# Reading a minibinder interface on a GatB/YqeY protein

A methionine offers its flexible, greasy side chain from a helix of the target, a GatB/YqeY domain-containing protein from Bacteroidota. From there, the binding site runs past lysines, an arginine and a hydrophobic patch to a short loop.

Target sequence: MSLFEQITEDIKKAMLAREKAKLEALRAVKSALLIEKTKGVSSELTKEEEIKILQRLVKQRRESADIYIQQNRNELYEIEVFQADIIQVYLPKQMTDDELTKEINEIILSVGASSIKDMGKIMGIASKKLSGQAEGKIIAEKVKALLS

Starting minibinder, 93 residues: SQIDTYREAIRLLKRALRQPSMKAAIPALEEAFDFGRRSGDGYMRDVFAAGDEPFDALKRSPDDRRVAHRARNFVELVTQVLERELAIEELAQ

Modelled complex:
């Protein structure tokens, strides 16, 4: 079942259960998927494209939540965190810091990397292998730390 | 009503799809997009907004086969999306 089909089914469940905040989050995912599906002649999305869409939507909501808590807008904060968590479920399981460190060290060893000069090579492999399981920014920071 | 809004949007999109070409469909699509963009339903507006670029491209280059194909794919996909939403709204009644 494609992500688009799964989101469509989950929208049905949320509507029938009258879960307004969840429905809003799922509809935002479906709208973003719809935009991406219409950019080319093919309606099929790659897994990488789907993951990028989901990561962007989660990031937007977590950033909004940070703003709302700074403004003492606790109800809005809670809605944004909830919606971010709903969308997060569709992403591959996120790695812990320890798991990420382990995976990046394995990549470093596999290519014989020893310095920051090898960062591009490591990032090319890590970005493909770990796509959707950690943010690219976090991967880059970890690679830099481990090669320093 | 929300159901009536969905039914009208679907009707307008299907009328466009029955045209002999996407070029011929432009007046019907203009009406459908105007209806969807002015909807009080935010999801309806978002769904039609996803089509702004392919529809604008169609209006600029109505004889380009790639542009017309892309526009048709969008209209077909949106029609299916709205039909699903309508069916669910009717069940929730």
């Amino acid at each position: 079942m494609s992500l688009f089909e799964q989101i469509t089914e989950d929208i049905k469940k949320a509507m029938l259960a009258r879960e307004k905040a969840k429905l809003e989050a799922l509809r935002a995912v479906k709208s973003a998927l719809l935009i991406e599906k219409t950019k080319g002649v093919s309606s099929e999305l790659t897994k990488e494209e789907e993951i990028k869409i989901l990561q962007r939507l989660v990031k937007q909501r977590r950033e909004s939540a940070d703003i709302y808590i700074q403004q003492n807008r606790n109800e809005l904060y809670e809605i944004e965190v909830f919606q971010a968590d709903i969308i997060q479920v569709y992403l591959p399981k996120q790695m812990t810091d320890d798991e990420l460190t382990k995976e990046i060290n394995e990549i470093i060893l596999s290519v014989g990397a020893s310095s920051i000069k090898d960062m591009g090579k490591i990032m090319g492999i890590a970005s493909k292998k770990l796509s959707g399981q950690a943010e690219g920014k976090i991967i880059a920071e970890k690679v830099k730390a481990l090669l320093s | 009503s929300q159901i009536d809004t969905y039914r009208e949007a679907i009707r307008l999109l299907k009328r466009a799809l029955r045209q002999p070409s996407m070029k011929a469909a432009i007046p019907a699509l203009e009406e459908a997009f105007d209806f969807g963009r002015r909807s009080g339903d935010g999801y309806m507006r978002d769904v039609f907004a996803a089509g702004d670029e392919p529809f604008d491209a169609l209006k600029r280059s109505p004889d380009d086969r790639r542009v017309a194909h892309r526009a048709r794919n969008f209209v077909e996909l949106v029609t299916q999306v709205l039909e699903r939403e309508l069916a669910i709204e009717e069940l929730a009644q």

Every structure and outcome here comes from a model's prediction, and none from an experiment.

The starting binder laid its fourth helix along the site, from R70 beside the target's T38 and K39 to I88 and E89 against that methionine, M15. Its third helix contributed Y43 and A50. Each mutant made one swap in the current lead, the best binder up to that point.

## 1. Y43F

With Y43F in place, binding was expected to stay level with the starting design. The third-helix tyrosine had rested against the target's R27, and phenylalanine kept that contact while also reaching K30. Elsewhere, binder E85 gained a salt bridge to target K30 and binder A92 met M15, while binder L77 lost touch with F4. The hydroxyl seemed dispensable, but the swap was not kept.

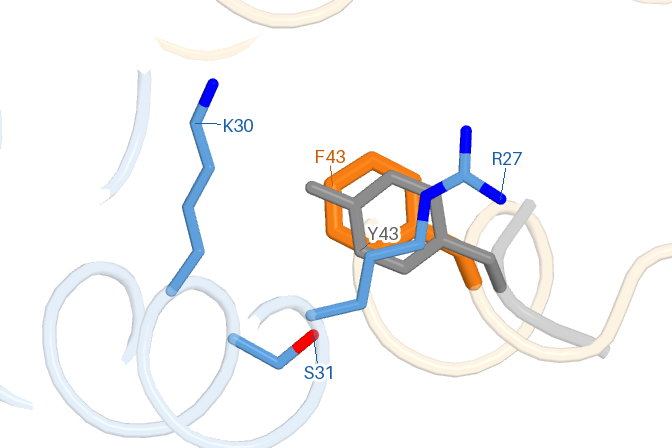
Y43F, with the old side chain in gray, the new one in orange, and target residues R27, K30 and S31 in blue. Only one of the repeated predictions is pictured each time, with dashes for its possible hydrogen bonds; the description keeps to bonds found in a majority of the models.

## 2. R84E

Taken on its own, R84E appeared to favor binding in the prediction. Both side chains leaned on the target's T8 from the fourth helix, but glutamate also formed a salt bridge with target K30. Putting a negative charge beside that lysine probably outweighed the loss of a backbone hydrogen bond between binder A92 and target R18. This mutant became the current lead.

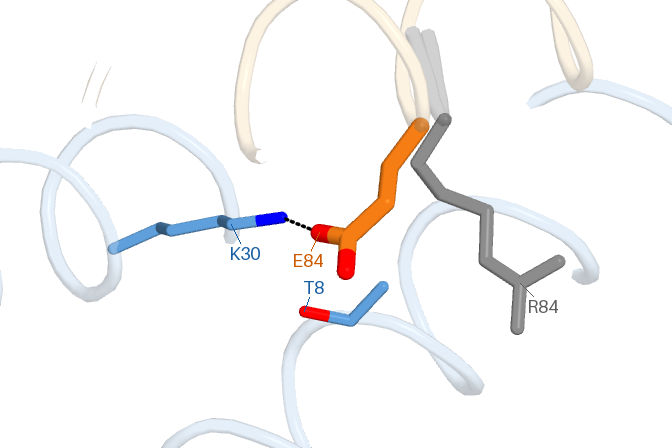
R84E beside target residues T8 and K30.

## 3. E85Y

Under E85Y, predicted binding was far worse. Glutamate had formed a salt bridge from the fourth helix to the target's R27. The tyrosine mutant could not be placed reliably on the target, so it was unclear whether lost charge, added bulk or something else was responsible. The current lead kept E85.

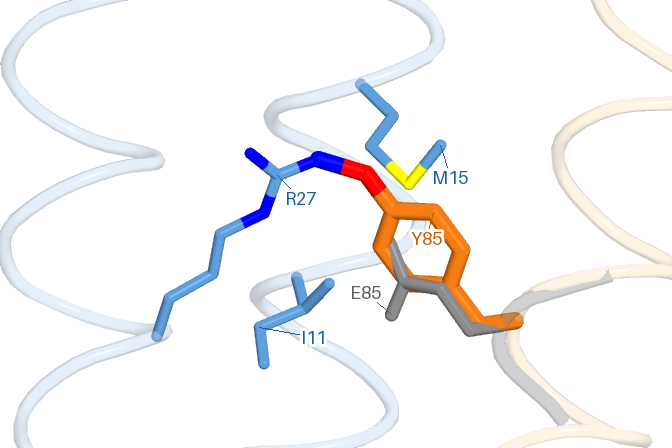
E85Y with target residues I11, M15 and R27.

## 4. E89L

A binder carrying E89L was predicted to track the current lead closely. In that lead, E89, near the end of the fourth helix, touched the target's M15 and paired with its R27. Leucine kept only the methionine contact. Either the salt bridge added little or a greasier partner for M15 made up for it, and the swap was set aside.

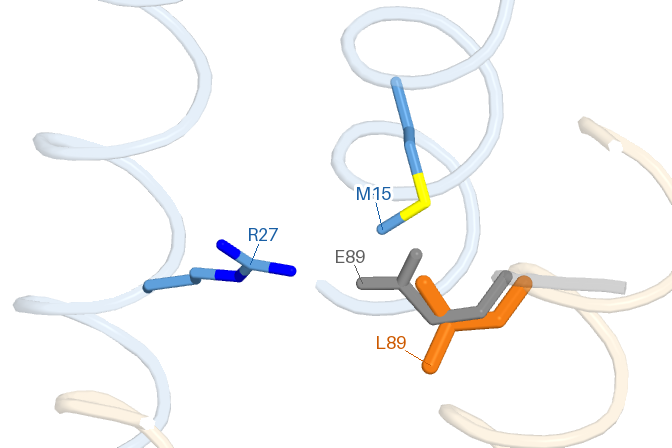
E89L next to the target's M15 and R27.

## 5. A50V

With A50V, the modelled complex seemed more loosely bound. Alanine had tucked its methyl group from the third helix against the target's L34 and I35. Valine gave no trustworthy arrangement to inspect, though its branched side chain may have been too wide for such a close approach. Alanine stayed.

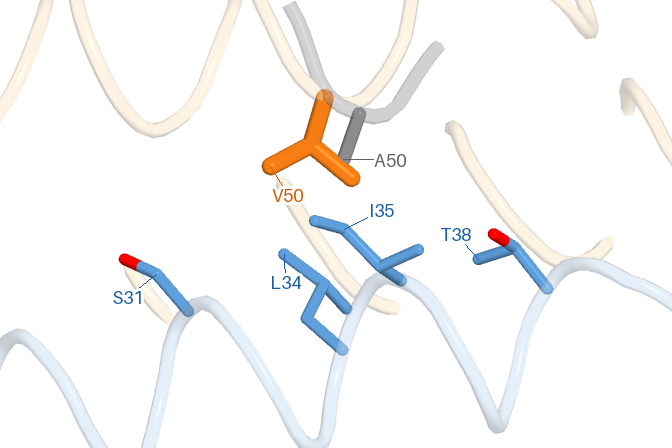
A50V among target residues S31, L34, I35 and T38.

## 6. I88E

Once I88E was introduced, binding was expected to fall far below that of the current lead. Isoleucine had lain against the target's K12 and M15, whose long side chains both offer nonpolar surface. The mutant's position on the target was uncertain. Plausibly, a charged group was a poor substitute for that hydrophobic packing, even with a lysine nearby, and the swap was dropped.

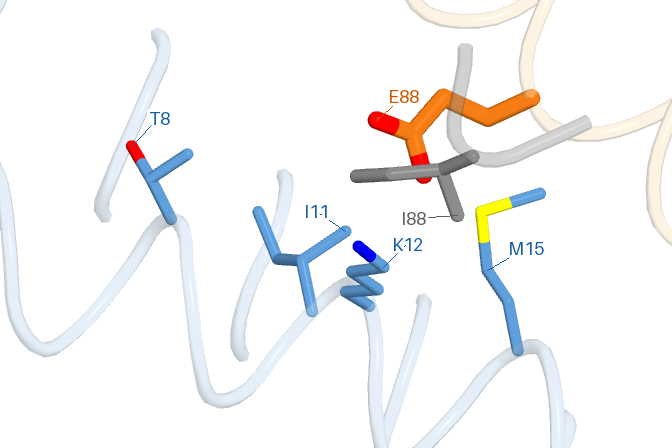
I88E with the target's T8, I11, K12 and M15.

## 7. R70D

By itself, R70D appeared to disfavor predicted binding strongly. Early in the fourth helix, arginine had hydrogen-bonded to the backbone of target T38 and rested on K39. Aspartate is much shorter and cannot donate that bond, which may explain the drop, although no dependable structure emerged to check this. The current lead was unchanged.

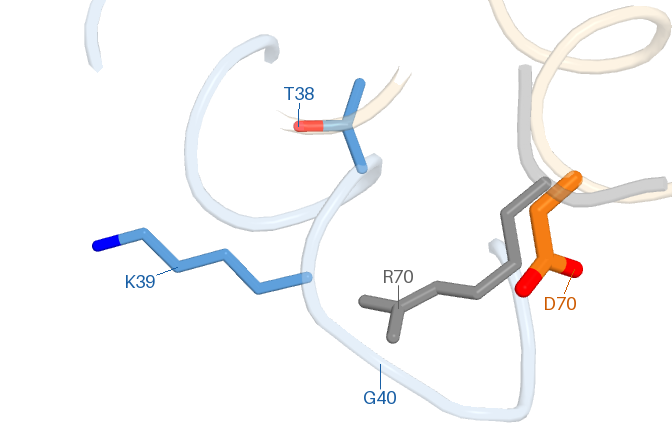
R70D near target residues T38, K39 and G40.

## 8. L77I

Under L77I, computed binding was worse. From the middle of the fourth helix, leucine had spanned the target's L34 and K37, whereas isoleucine reached only L34. The two are the same size, so branching closer to the backbone was the likely problem. Leucine was retained.

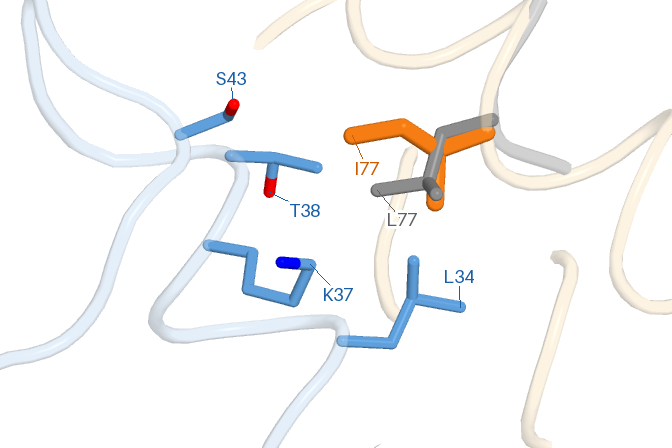
L77I with target residues L34, K37, T38 and S43.

## 9. E85Q

With E85Q included, the binder was expected to keep pace with the current lead. The salt bridge to target R27 disappeared, leaving glutamine just grazing I11, M15 and R27, and binder E89 came away from M15. This suggested that lost charge alone had not caused the earlier drop with tyrosine. The swap was not carried forward.

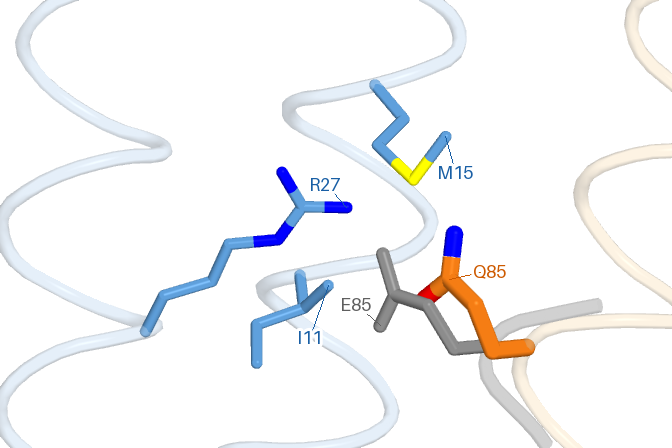
E85Q beside the target's I11, M15 and R27.

## 10. H69A

With H69A, the predicted complex seemed more tightly bound. Histidine had made no consistent target contact from the fourth helix, while alanine settled against V41 in the target's loop. Binder R70 also reached target G40, and binder N73 gained hydrogen bonds to the backbone of K37 and G40. A smaller side chain probably let helix and loop draw together. H69A joined R84E in the current lead.

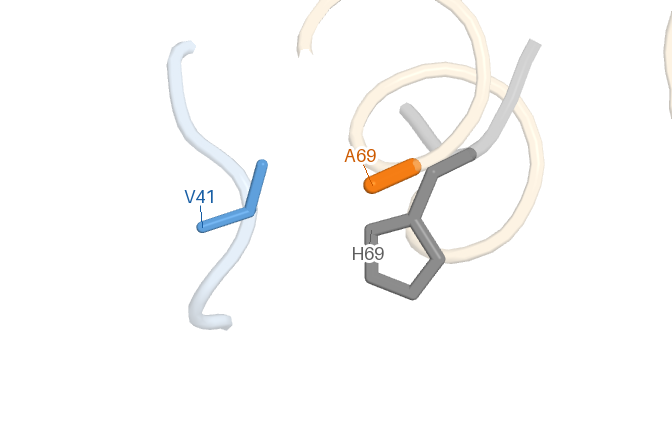
H69A and target residue V41.

## 11. V78F

Once V78F was added, binding was expected to remain about level with the current lead. Valine had only brushed the target's L34, whereas phenylalanine pressed on both L34 and T38. Along the same helix, binder N73 picked up contacts with target S42 and S43, including a hydrogen bond to the S43 backbone. The contacts did not explain why this brought no gain, and valine stayed.

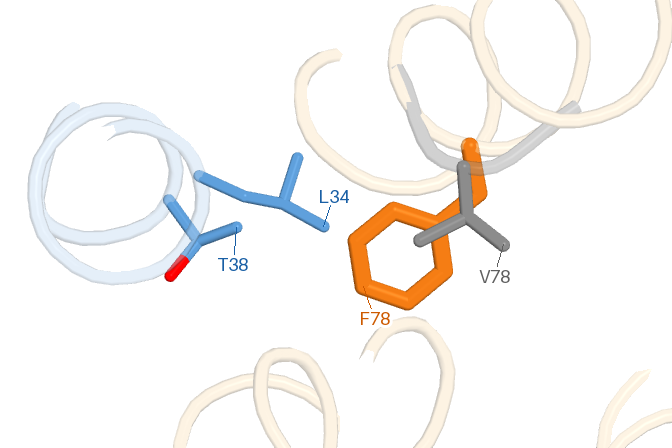
V78F next to target residues L34 and T38.

## 12. F74A

Taken alone, F74A appeared to favor modelled binding by a wide margin. Alanine touched the target's T38, as phenylalanine had, and P54 of the binder's third helix now reached T38 as well. The bulky ring may have acted as a spacer, keeping the two binder helices from closing around the threonine. F74A was carried into the current lead.

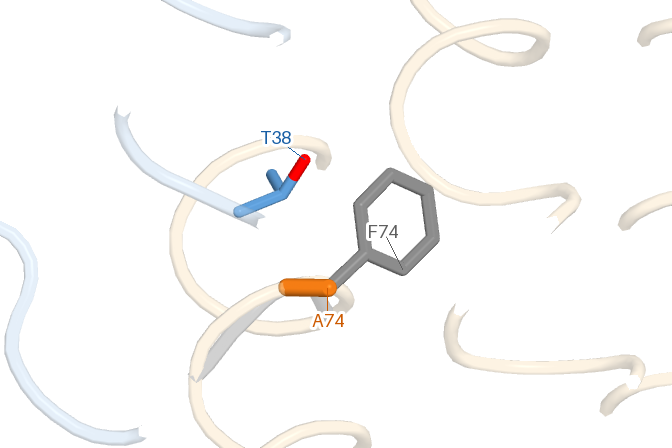
F74A beside the target's T38.

## 13. E85Y

Under E85Y, now in a binder carrying H69A and F74A, predicted binding was essentially unaffected. Tyrosine replaced the salt bridge to target R27 with a hydrogen bond and lay against I11, M15 and R27, while binder E84 gained a hydrogen bond to T8. The same swap had been very costly in mutant 3, so perhaps a better fit at the loop end made the interface more forgiving. The current lead still kept glutamate.

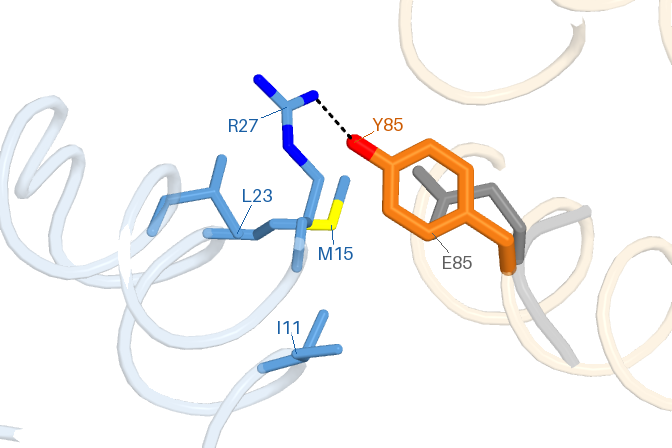
E85Y among target residues I11, M15, L23 and R27.

## 14. V81L

As long as it carried V81L, the binder was predicted to fall far short of the current lead. Valine and leucine both met the target's F4, K30 and L34, and the only contact lost was between binder E89 and target M15. That hardly explained so large a drop, though the longer side chain might have propped the fourth helix away from the target. The swap was discarded.

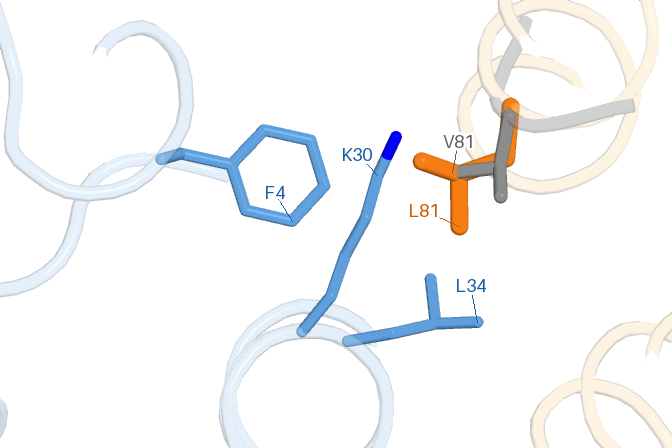
V81L with the target's F4, K30 and L34.

## 15. R70L

With R70L, the computed complex seemed just as tightly bound. Arginine had hydrogen-bonded to the backbone of target T38 and K39 and rested on K39 and G40. Leucine instead lay against G40 and V41. Binder L77 gained contact with T38, while binder P54 lost T38 and N73 lost V41. Nonpolar packing apparently could stand in for the hydrogen bonds, something aspartate could hardly have offered in the earlier lead. Arginine stayed.

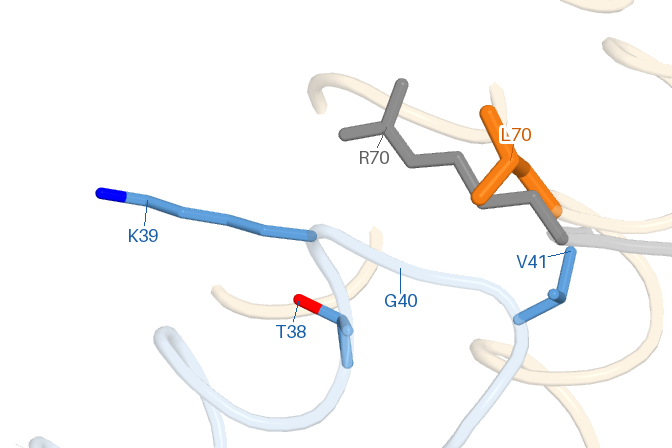
R70L alongside target residues T38, K39, G40 and V41.

## What this target wants from a binder

The best design combined R84E, H69A and F74A, and its predicted binding was far better than that of the start.

Final sequence: SQIDTYREAIRLLKRALRQPSMKAAIPALEEAFDFGRRSGDGYMRDVFAAGDEPFDALKRSPDDRRVAARARNAVELVTQVLEEELAIEELAQ

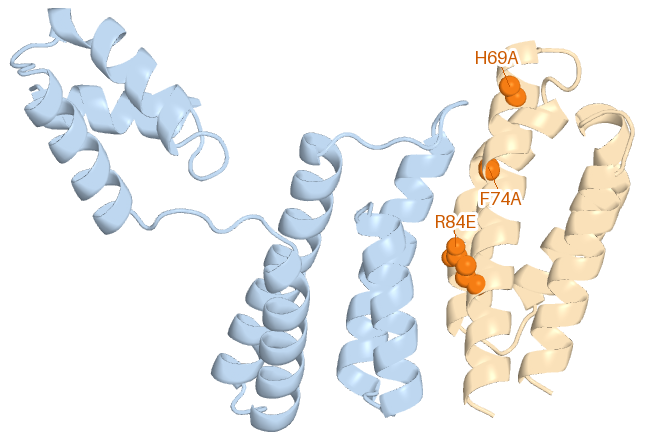
The whole final complex, with the target in pale blue, the binder in pale orange, and the side chains changed by R84E, H69A and F74A as orange spheres.

The predictions favored small side chains at binder positions 69 and 74, facing the target's V41 and T38, with binder N73 hydrogen-bonding to the nearby backbone. Along the hydrophobic stretch, they favored particular shapes: binder A50, L77 and V81 around target L34, and binder I88 against K12 and M15. At position 84, they preferred an acid that could pair with target K30.

Other binder positions allowed more choice. Position 43 accepted tyrosine or phenylalanine, 70 arginine or leucine, 78 valine or phenylalanine, and 89 glutamate or leucine. Position 85 accepted glutamate or glutamine, but tyrosine only in the later lead.

The predictions argued against extra bulk at 50 and 81, isoleucine at 77, aspartate at 70 and glutamate at 88. Overall, they favored a close hydrophobic fit, with little bulk at 69 and 74 and a negative charge beside the target's K30.